# Tuning a nanobody against a beetle thioredoxin

The target was thioredoxin, a small redox protein, from the beetle Callosobruchus maculatus. The site combined a helix near its C-terminus, an acidic stretch at the end of another helix, and neighbouring basic residues. All structures and binding outcomes here were predicted by a model, and none was measured.

Target sequence: MVTPVKGKEELESHLRSAGKKLVVVEFYASWCHTCQKMGQKFEEVKNEFPDVIFLKVDVDENVELSQEYEITNMPTYILFKRNEVVGSFTGNKVETLSKLITQKLLGQN

Starting nanobody: QVQLQESGGGLVQAGGSLRLSCAASGNIGIIVLMGWYRQAPGKEREFVASISISGFTLYADSVKGRFTISRDNAKNTVYLQMNSLKPEDTAVYYCAVYLDYRSYSPGENNYWGQGTQVTVSS

A model of the two together, with the target as the first chain:
């Protein structure tokens, strides 16, 4: 199960404790139809990348976070490494998300 | 600490086939992902295919249906079967791996091979 995060402090705690692991954060809303479709697929992606930390943020419960990362469309996926944003993807194509994650794990040279 | 050796490249006519191999050696631990990238002259290196330890595969759209990636976990080796080759497949092909975070790897967890040349003539 992808871990829900509430609040900026909790997100930052996860990012600090991740070390060198990639962190993928899904920004979603419960009313978002595309987010509902992608939610099950995001859980499947989690299972294929056991070394990656997967989190989810409800934008209606986390207005400060959604503003900080300028979330304008959903779902949006932001990838972090060593507490820095290293990529992002907005959309409903799970294969594109998986390729982005793979590139951040394999192709960092 | 980790070395990757690609093999199997060469010159082939369009429509032909090649099989690339890449063996990992050294202080490896568990290899979570194995994959292939390629770089044509004057172009950026691009993703070709990857395979996870569970066997989950991903392919670039340009090679889907023509290339097949596989791995032998006992030999720490990844393969790329390339069929129906086209001149635009001409490139240096690089093997890449991503090791488990908990492996003894003090630096980065990803490693690259030296590359093997594939040339497809028309």
């Amino acid at each position: 199960m992808v871990t829900p995060v509430k609040g900026k402090e909790e997100l930052e705690s996860h990012l600090r404790s991740a070390g060198k692991k990639l962190v993928v954060v899904e920004f979603y809303a419960s009313w978002c139809h595309t987010c509902q479709k992608m939610g099950q697929k995001f859980e499947e992606v989690k299972n294929e990348f056991p070394d990656v930390i997967f989190l989810k943020v409800d934008v209606d419960e986390n207005v400060e976070l959604s503003q900080e990362y300028e979330i304008t469309n959903m779902p949006t996926y932001i990838l972090f490494k060593r507490n820095e944003v290293v990529g992002s993807f907005t959309g409903n194509k799970v294969e594109t998300l998986s390729k982005l994650i793979t590139q951040k794990l394999l192709g960092q040279n | 600490q980790v070395q990757l050796q690609e093999s199997g490249g060469g010159l082939v006519q369009a429509g032909g086939s090649l099989r690339l191999s890449c063996a990992a050696s050294g202080n490896i631990g568990i290899i979570v992902l194995m994959g292939w990238y390629r770089q044509a002259p004057g172009k950026e290196r691009e993703f070709v295919a990857s395979i996870s330890i569970s066997g989950f595969t991903l392919y670039a759209d340009s090679v889907k249906g023509r290339f097949t990636i596989s791995r032998d976990n006992a030999k720490n080796t990844v393969y790329l079967q390339m069929n129906s080759l086209k001149p635009e497949d001409t490139a240096v092909y690089y093997c890449a791996v991503y090791l488990d975070y908990r492996s003894y790897s003090p630096g980065e967890n990803n490693y690259w091979g030296q590359g093997t040349q594939v040339t497809v003539s028309s």

Numbering runs sequentially along each chain, without an antibody scheme, and all mutations were in the binder. At the start, CDR2 met target E48, S98 and K99, while CDR3 reached target D51, K20, K81 and R82. Between them, binder L33 and Y37 rested against target L106. This design served as the first lead.

## Trial 1: V32I and S50D

For V32I with S50D, the model expected binding to fall sharply. Binder V32 had only grazed target D51, and binder S50 had lain at the edge of target T102 and L106. The variant could not be placed reliably, so there were no new contacts to read, and neither mutation could be singled out. Both were dropped.

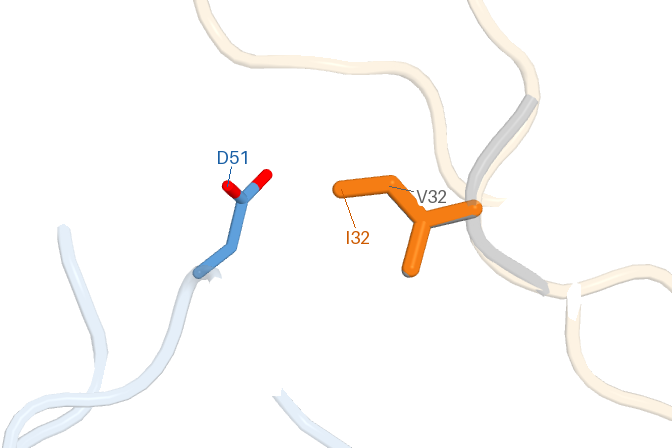
V32I near target D51, overlaid on the earlier pose, with the old side chain gray, the new one orange and the target blue. These views use one predicted model apiece and draw its polar contacts as dashes; only those that persist from model to model count as bonds in the text.

## Trial 2: I28G, S54R, F56L and D100R

At a quick pass, I28G, S54R, F56L and D100R together looked neutral for predicted binding. Binder R54 traded serine's hydrogen bond to target E48 for a salt bridge and also bonded to the target N47 backbone. R100 turned a like-charge encounter with target D51 into another salt bridge. L56 still lay against target E48, and position 28 made no lasting contact.

However, binder Y101 lost its hold on target K21 and D51, which may have cancelled any gain. The lead was unchanged.

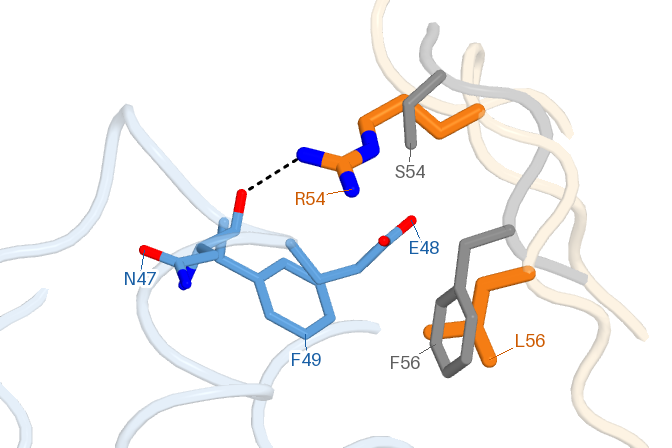
S54R and F56L beside target N47, E48 and F49.

## Trial 3: F56L

The bottom line on F56L alone was improved predicted binding. Leucine leaned on target E48 just as phenylalanine had, and the gains appeared elsewhere: binder Y37 reached target G107, while binder N110 and W112 engaged target Q108. The smaller side chain may have let the nanobody settle closer to the target's tail. This became the current lead.

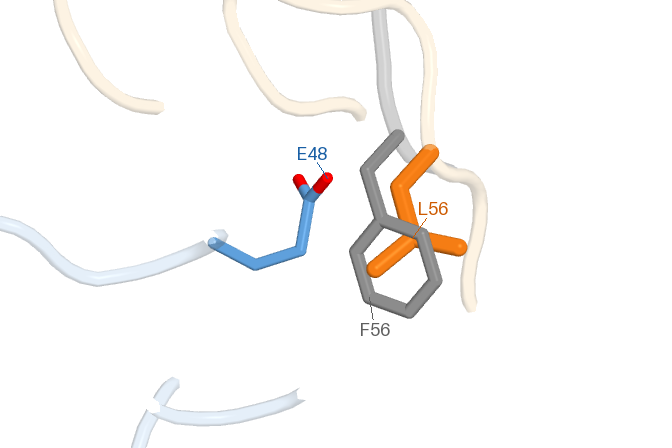
F56L next to target E48.

## Trial 4: S50A and Y101R

With S50A and Y101R, binding was expected to drop steeply. Binder A50, like the serine, only skirted target T102 and L106. Y101 had rested on target K21 and D51 and made a backbone hydrogen bond to D51, whereas arginine merely brushed D51.

Binder W112 also lost its bond to target Q108, and new contacts from binder L58 and Y98 did not compensate. The pair was rejected, with the blame unresolved.

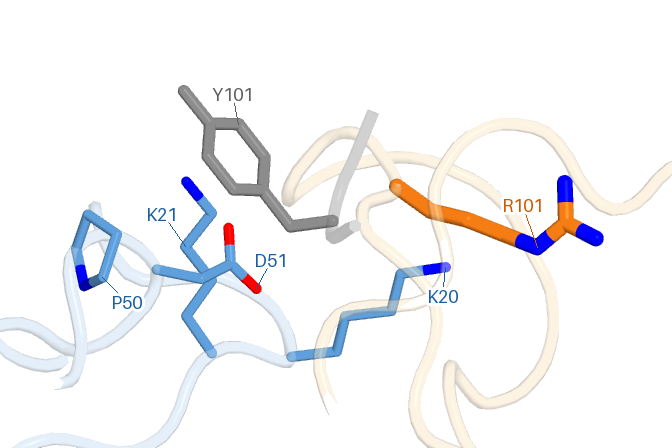
Y101R among target K20, K21, P50 and D51.

## Trial 5: L58D and E108D

A first look at L58D with E108D suggested a large loss in predicted binding. Binder L58 had covered target S98 and K99; aspartate gained a salt bridge to K99 but left S98. Binder D108 kept both bridges to target K81 and R82.

Meanwhile, binder S54 and L56 came away from target E48, and L33 from target F49. A charge at 58 may have pulled CDR2 out of position, although it was not tested alone. Neither mutation was kept.

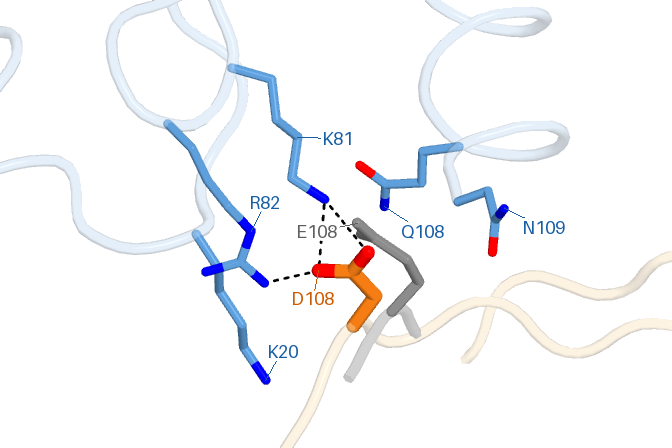
E108D with target K20, K81 and R82.

## Trial 6: N109V

The verdict on N109V was poorer predicted binding. Binder N109 in CDR3 had hydrogen-bonded to target K20, which a valine side chain cannot do. Binder S105 also lost its backbone bond to K20, and E108 its bridge to target K81. The neutral amide probably helped seat this part of the loop, and it stayed.

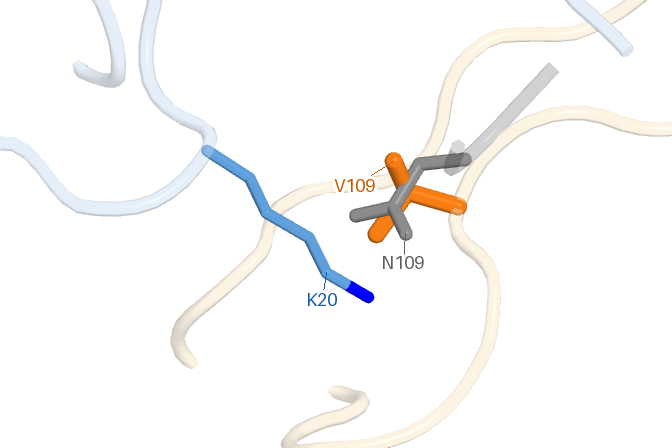
N109V near target K20.

## Trial 7: S52T, S54N, D100K and N110Y

For S52T, S54N, D100K and N110Y, the model expected binding to rise. Binder T52 kept the hydrogen bond to target E48 and added packing on target F49, as its extra methyl group might allow. N54 exchanged serine's bond to E48 for one to the target N47 backbone. K100 removed a negative charge near target D51, though it hardly touched that residue.

Binder Y110 gave up asparagine's backbone-directed hydrogen bonds and lay over target L106 and G107. Elsewhere, binder V32 gained target P50 and binder F47 gained target K99, while L33 lost some packing. The credit could not be divided, and all four entered the current lead.

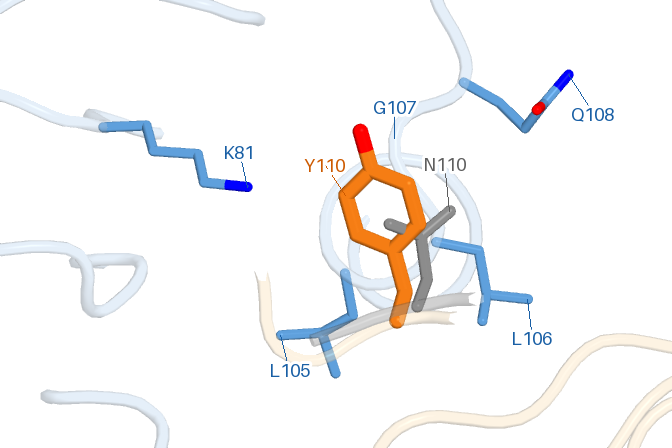
N110Y against target L105, L106, G107 and Q108.

## Trial 8: V32M, L33Y, Y101D and E108W

On a quick reading, V32M, L33Y, Y101D and E108W badly hurt predicted binding. No dependable binding mode emerged. Binder V32 had sat on target P50, and L33 on target T102 and L106, where tyrosine may have been too bulky. Y101D put an acid where the ring had met target D51, and E108W removed the acid that paired with target K81 and R82. The cause remained open, and the set was discarded.

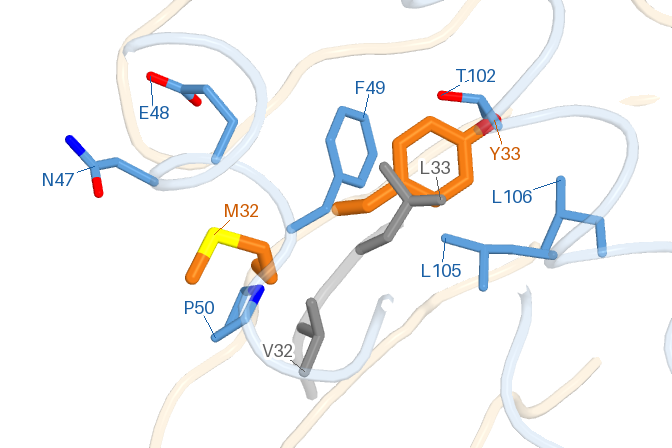
L33Y and V32M near target F49, P50, T102 and L106.

## Trial 9: L58E, K100E, G107S and Y110R

Taken together, L58E, K100E, G107S and Y110R gave much poorer predicted binding. The model found no convincing pose. Charges had replaced binder L58, which packed on target S98 and K99, and Y110, which covered target L106. K100E returned an acid to the vicinity of target D51, and G107S altered a residue whose backbone bonded to target K20. Several of these could have contributed, and the lead stood.

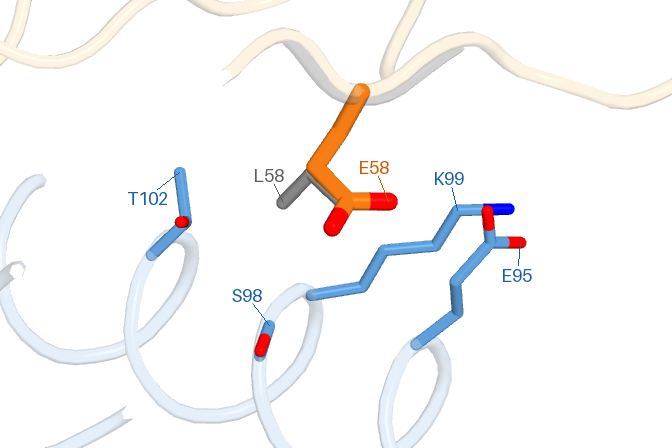
L58E overlaid on the earlier pose, near target E95, S98, K99 and T102.

## Trial 10: G107S

For G107S alone, the model expected binding to hold. Serine lost the glycine's backbone hydrogen bond to target K20, but neighbouring binder P106 picked one up. The loop apparently had more than one way to hold that lysine, so G107S alone was unlikely to explain trial 9. Glycine was retained.

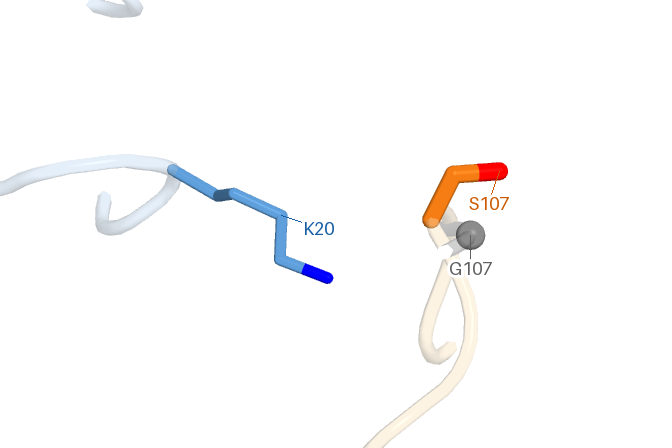
G107S beside target K20.

## Trial 11: V32I and Y101R

At first glance, V32I with Y101R left predicted binding about level. Binder I32 rested on target P50 as valine had. R101 largely surrendered tyrosine's contacts with target K20, K21 and D51, while binder Y98 gained a hydrogen bond and packing with D51.

The lead did not change. Tolerance of both mutations cast suspicion on the S50 changes in trials 1 and 4, although those were made in earlier backgrounds.

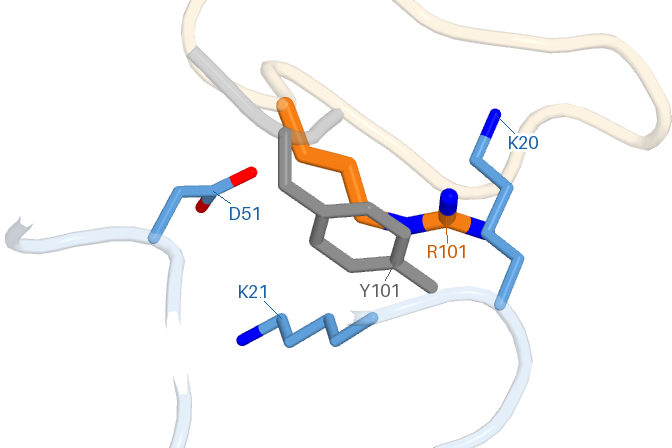
Y101R near target K20, K21 and D51.

## Trial 12: V32L and L99V

The upshot of V32L with L99V was stronger predicted binding. Binder L32 in CDR1 spanned target P50 and D51, where valine had reached only P50. Position 99 went from a glancing contact with target D51 to no persistent contact.

Binder L33 regained target L105, and Y98 engaged target D51 as Y101 let go. Leucine's longer reach was a plausible cause, but V99 may also have reshaped CDR3. Both were carried into the current lead.

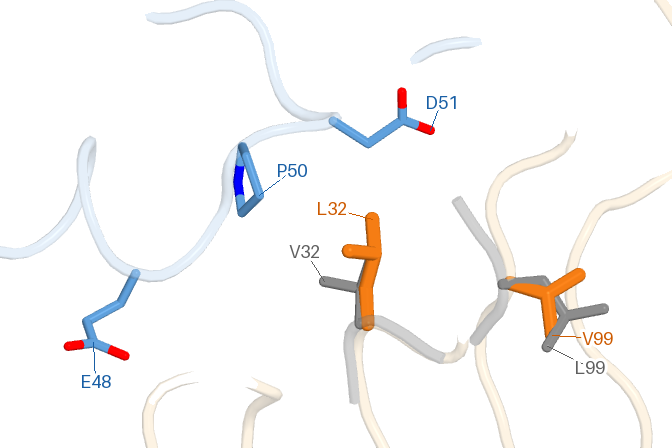
V32L and L99V near target E48, P50 and D51.

## Trial 13: N109E

For N109E, the model expected binding to fall. Glutamate replaced asparagine's hydrogen bond to target K20 with a salt bridge, but also came close to target D51. Repulsion there may have outweighed the new ion pair. Together with N109V, this suggested that the position suited a polar but uncharged side chain, and asparagine remained.

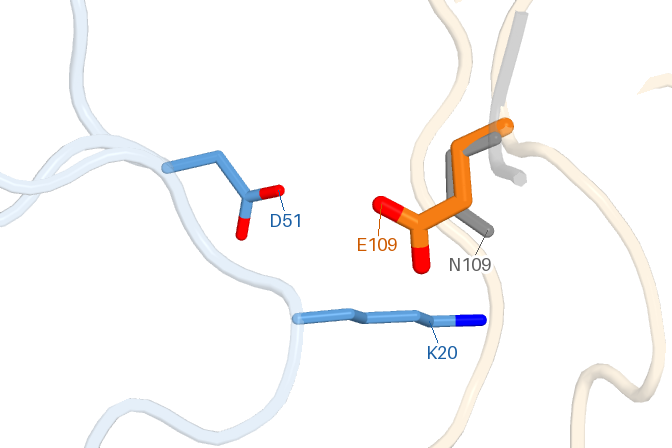
N109E with target K20 and D51.

## Trial 14: Y59F

A quick assessment of Y59F showed little change in predicted binding. Binder position 59 in CDR2 bonded to target K99 through its backbone, both before and after, so the hydroxyl seemed dispensable. The mutation was not adopted.

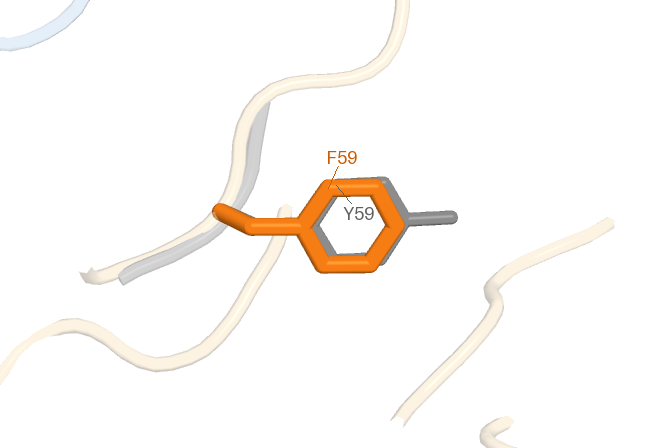
Y59F, with no target residue close enough to be drawn.

## Trial 15: E108P

In sum, E108P left predicted binding essentially unaffected. Proline abandoned both of binder E108's salt bridges, to target K81 and R82, and made no stable contact in return. Such ion pairs can be worth little when water competes for the charges, which may have applied here. The lead kept glutamate.

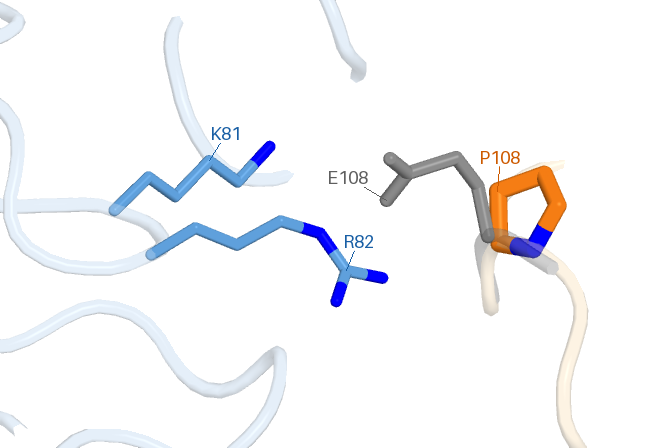
E108P near target K81 and R82.

## Trial 16: L32I and T52P

With L32I and T52P, binding was predicted to weaken. Binder I32 kept target P50 but lost D51. Proline, lacking threonine's hydroxyl, gave up the hydrogen bond to target E48 and also left target F49.

Binder L56 slipped off target E48 and binder D61 lost its bridge to target K99, suggesting that CDR2 had shifted. Either mutation could have mattered, and neither was kept.

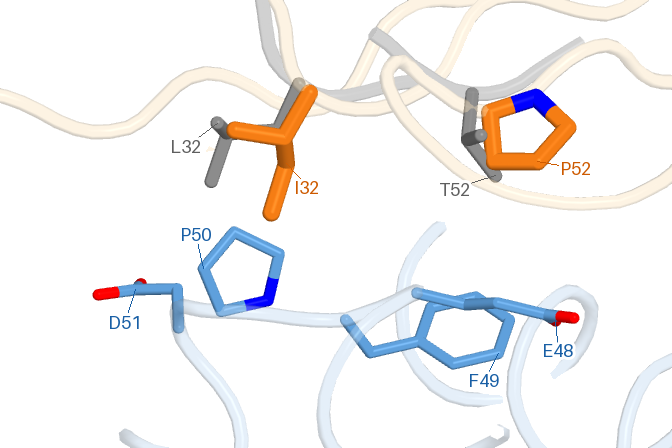
L32I and T52P beside target E48, F49, P50 and D51.

## Trial 17: L33F, Y104F, G107L and N109K

In brief, L33F, Y104F, G107L and N109K greatly reduced predicted binding. The complex could not be modelled with confidence. Binder L33 had fitted against target T102, L105 and L106, where a ring may have been too large. Binder Y104 had only brushed target K20, but binder G107 and N109 had hydrogen-bonded to it, and a lysine at 109 could have repelled it. These effects were not separated, and the lead stood.

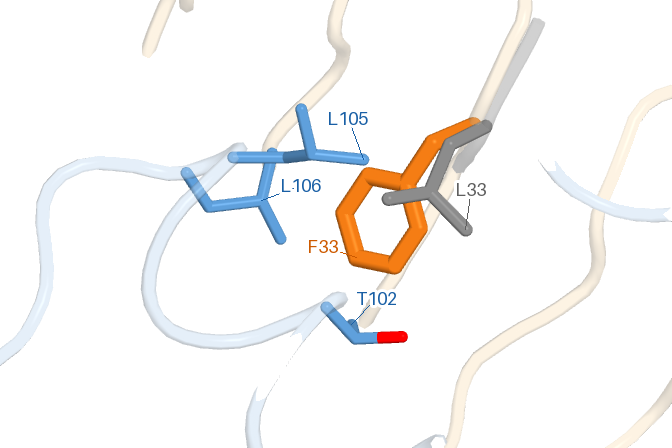
L33F overlaid on the earlier pose, against target T102, L105 and L106.

## What this target wants from a binder

The best design came from trial 12 and carried V32L, S52T, S54N, F56L, L99V, D100K and N110Y. Its predicted binding was far better than that of the starting nanobody, and its interface was modelled with confidence.

Final sequence: QVQLQESGGGLVQAGGSLRLSCAASGNIGIILLMGWYRQAPGKEREFVASITINGLTLYADSVKGRFTISRDNAKNTVYLQMNSLKPEDTAVYYCAVYVKYRSYSPGENYYWGQGTQVTVSS

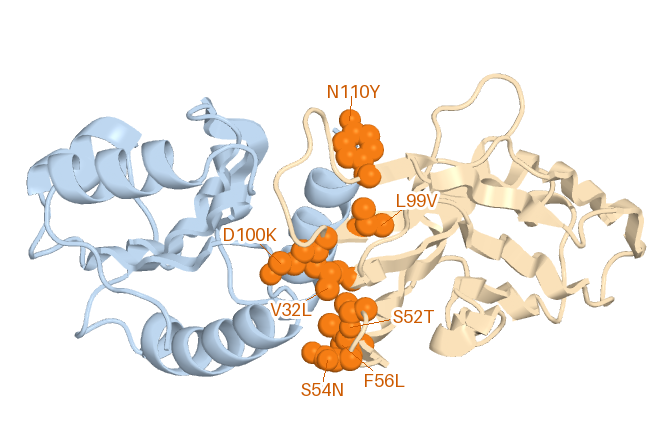
The final complex, with the target pale blue, the binder pale orange and the mutated side chains as orange spheres.

The predictions favored nonpolar cover for target L105 and L106, supplied by binder L33 and the aromatic Y37, Y98, Y110 and W112. Along target E48 to D51, they favored leucines at binder 32 and 56, a small hydrogen-bonding residue at 52, and no acid at 100. Target K99 was held by binder F47, L58, D61 and the backbone of Y59, while target K20 was best served by neutral N109 and CDR3 backbone bonds.

Only the preferences at binder 56 and 109 rested on single mutations that changed the outcome. More tentatively, the predictions argued against replacing binder S50, or putting aromatics at 33, acids at 58 or proline at 52. Salt bridges were a poor guide: new ones never improved a design's predicted binding, and those of binder E108 were lost at no clear cost.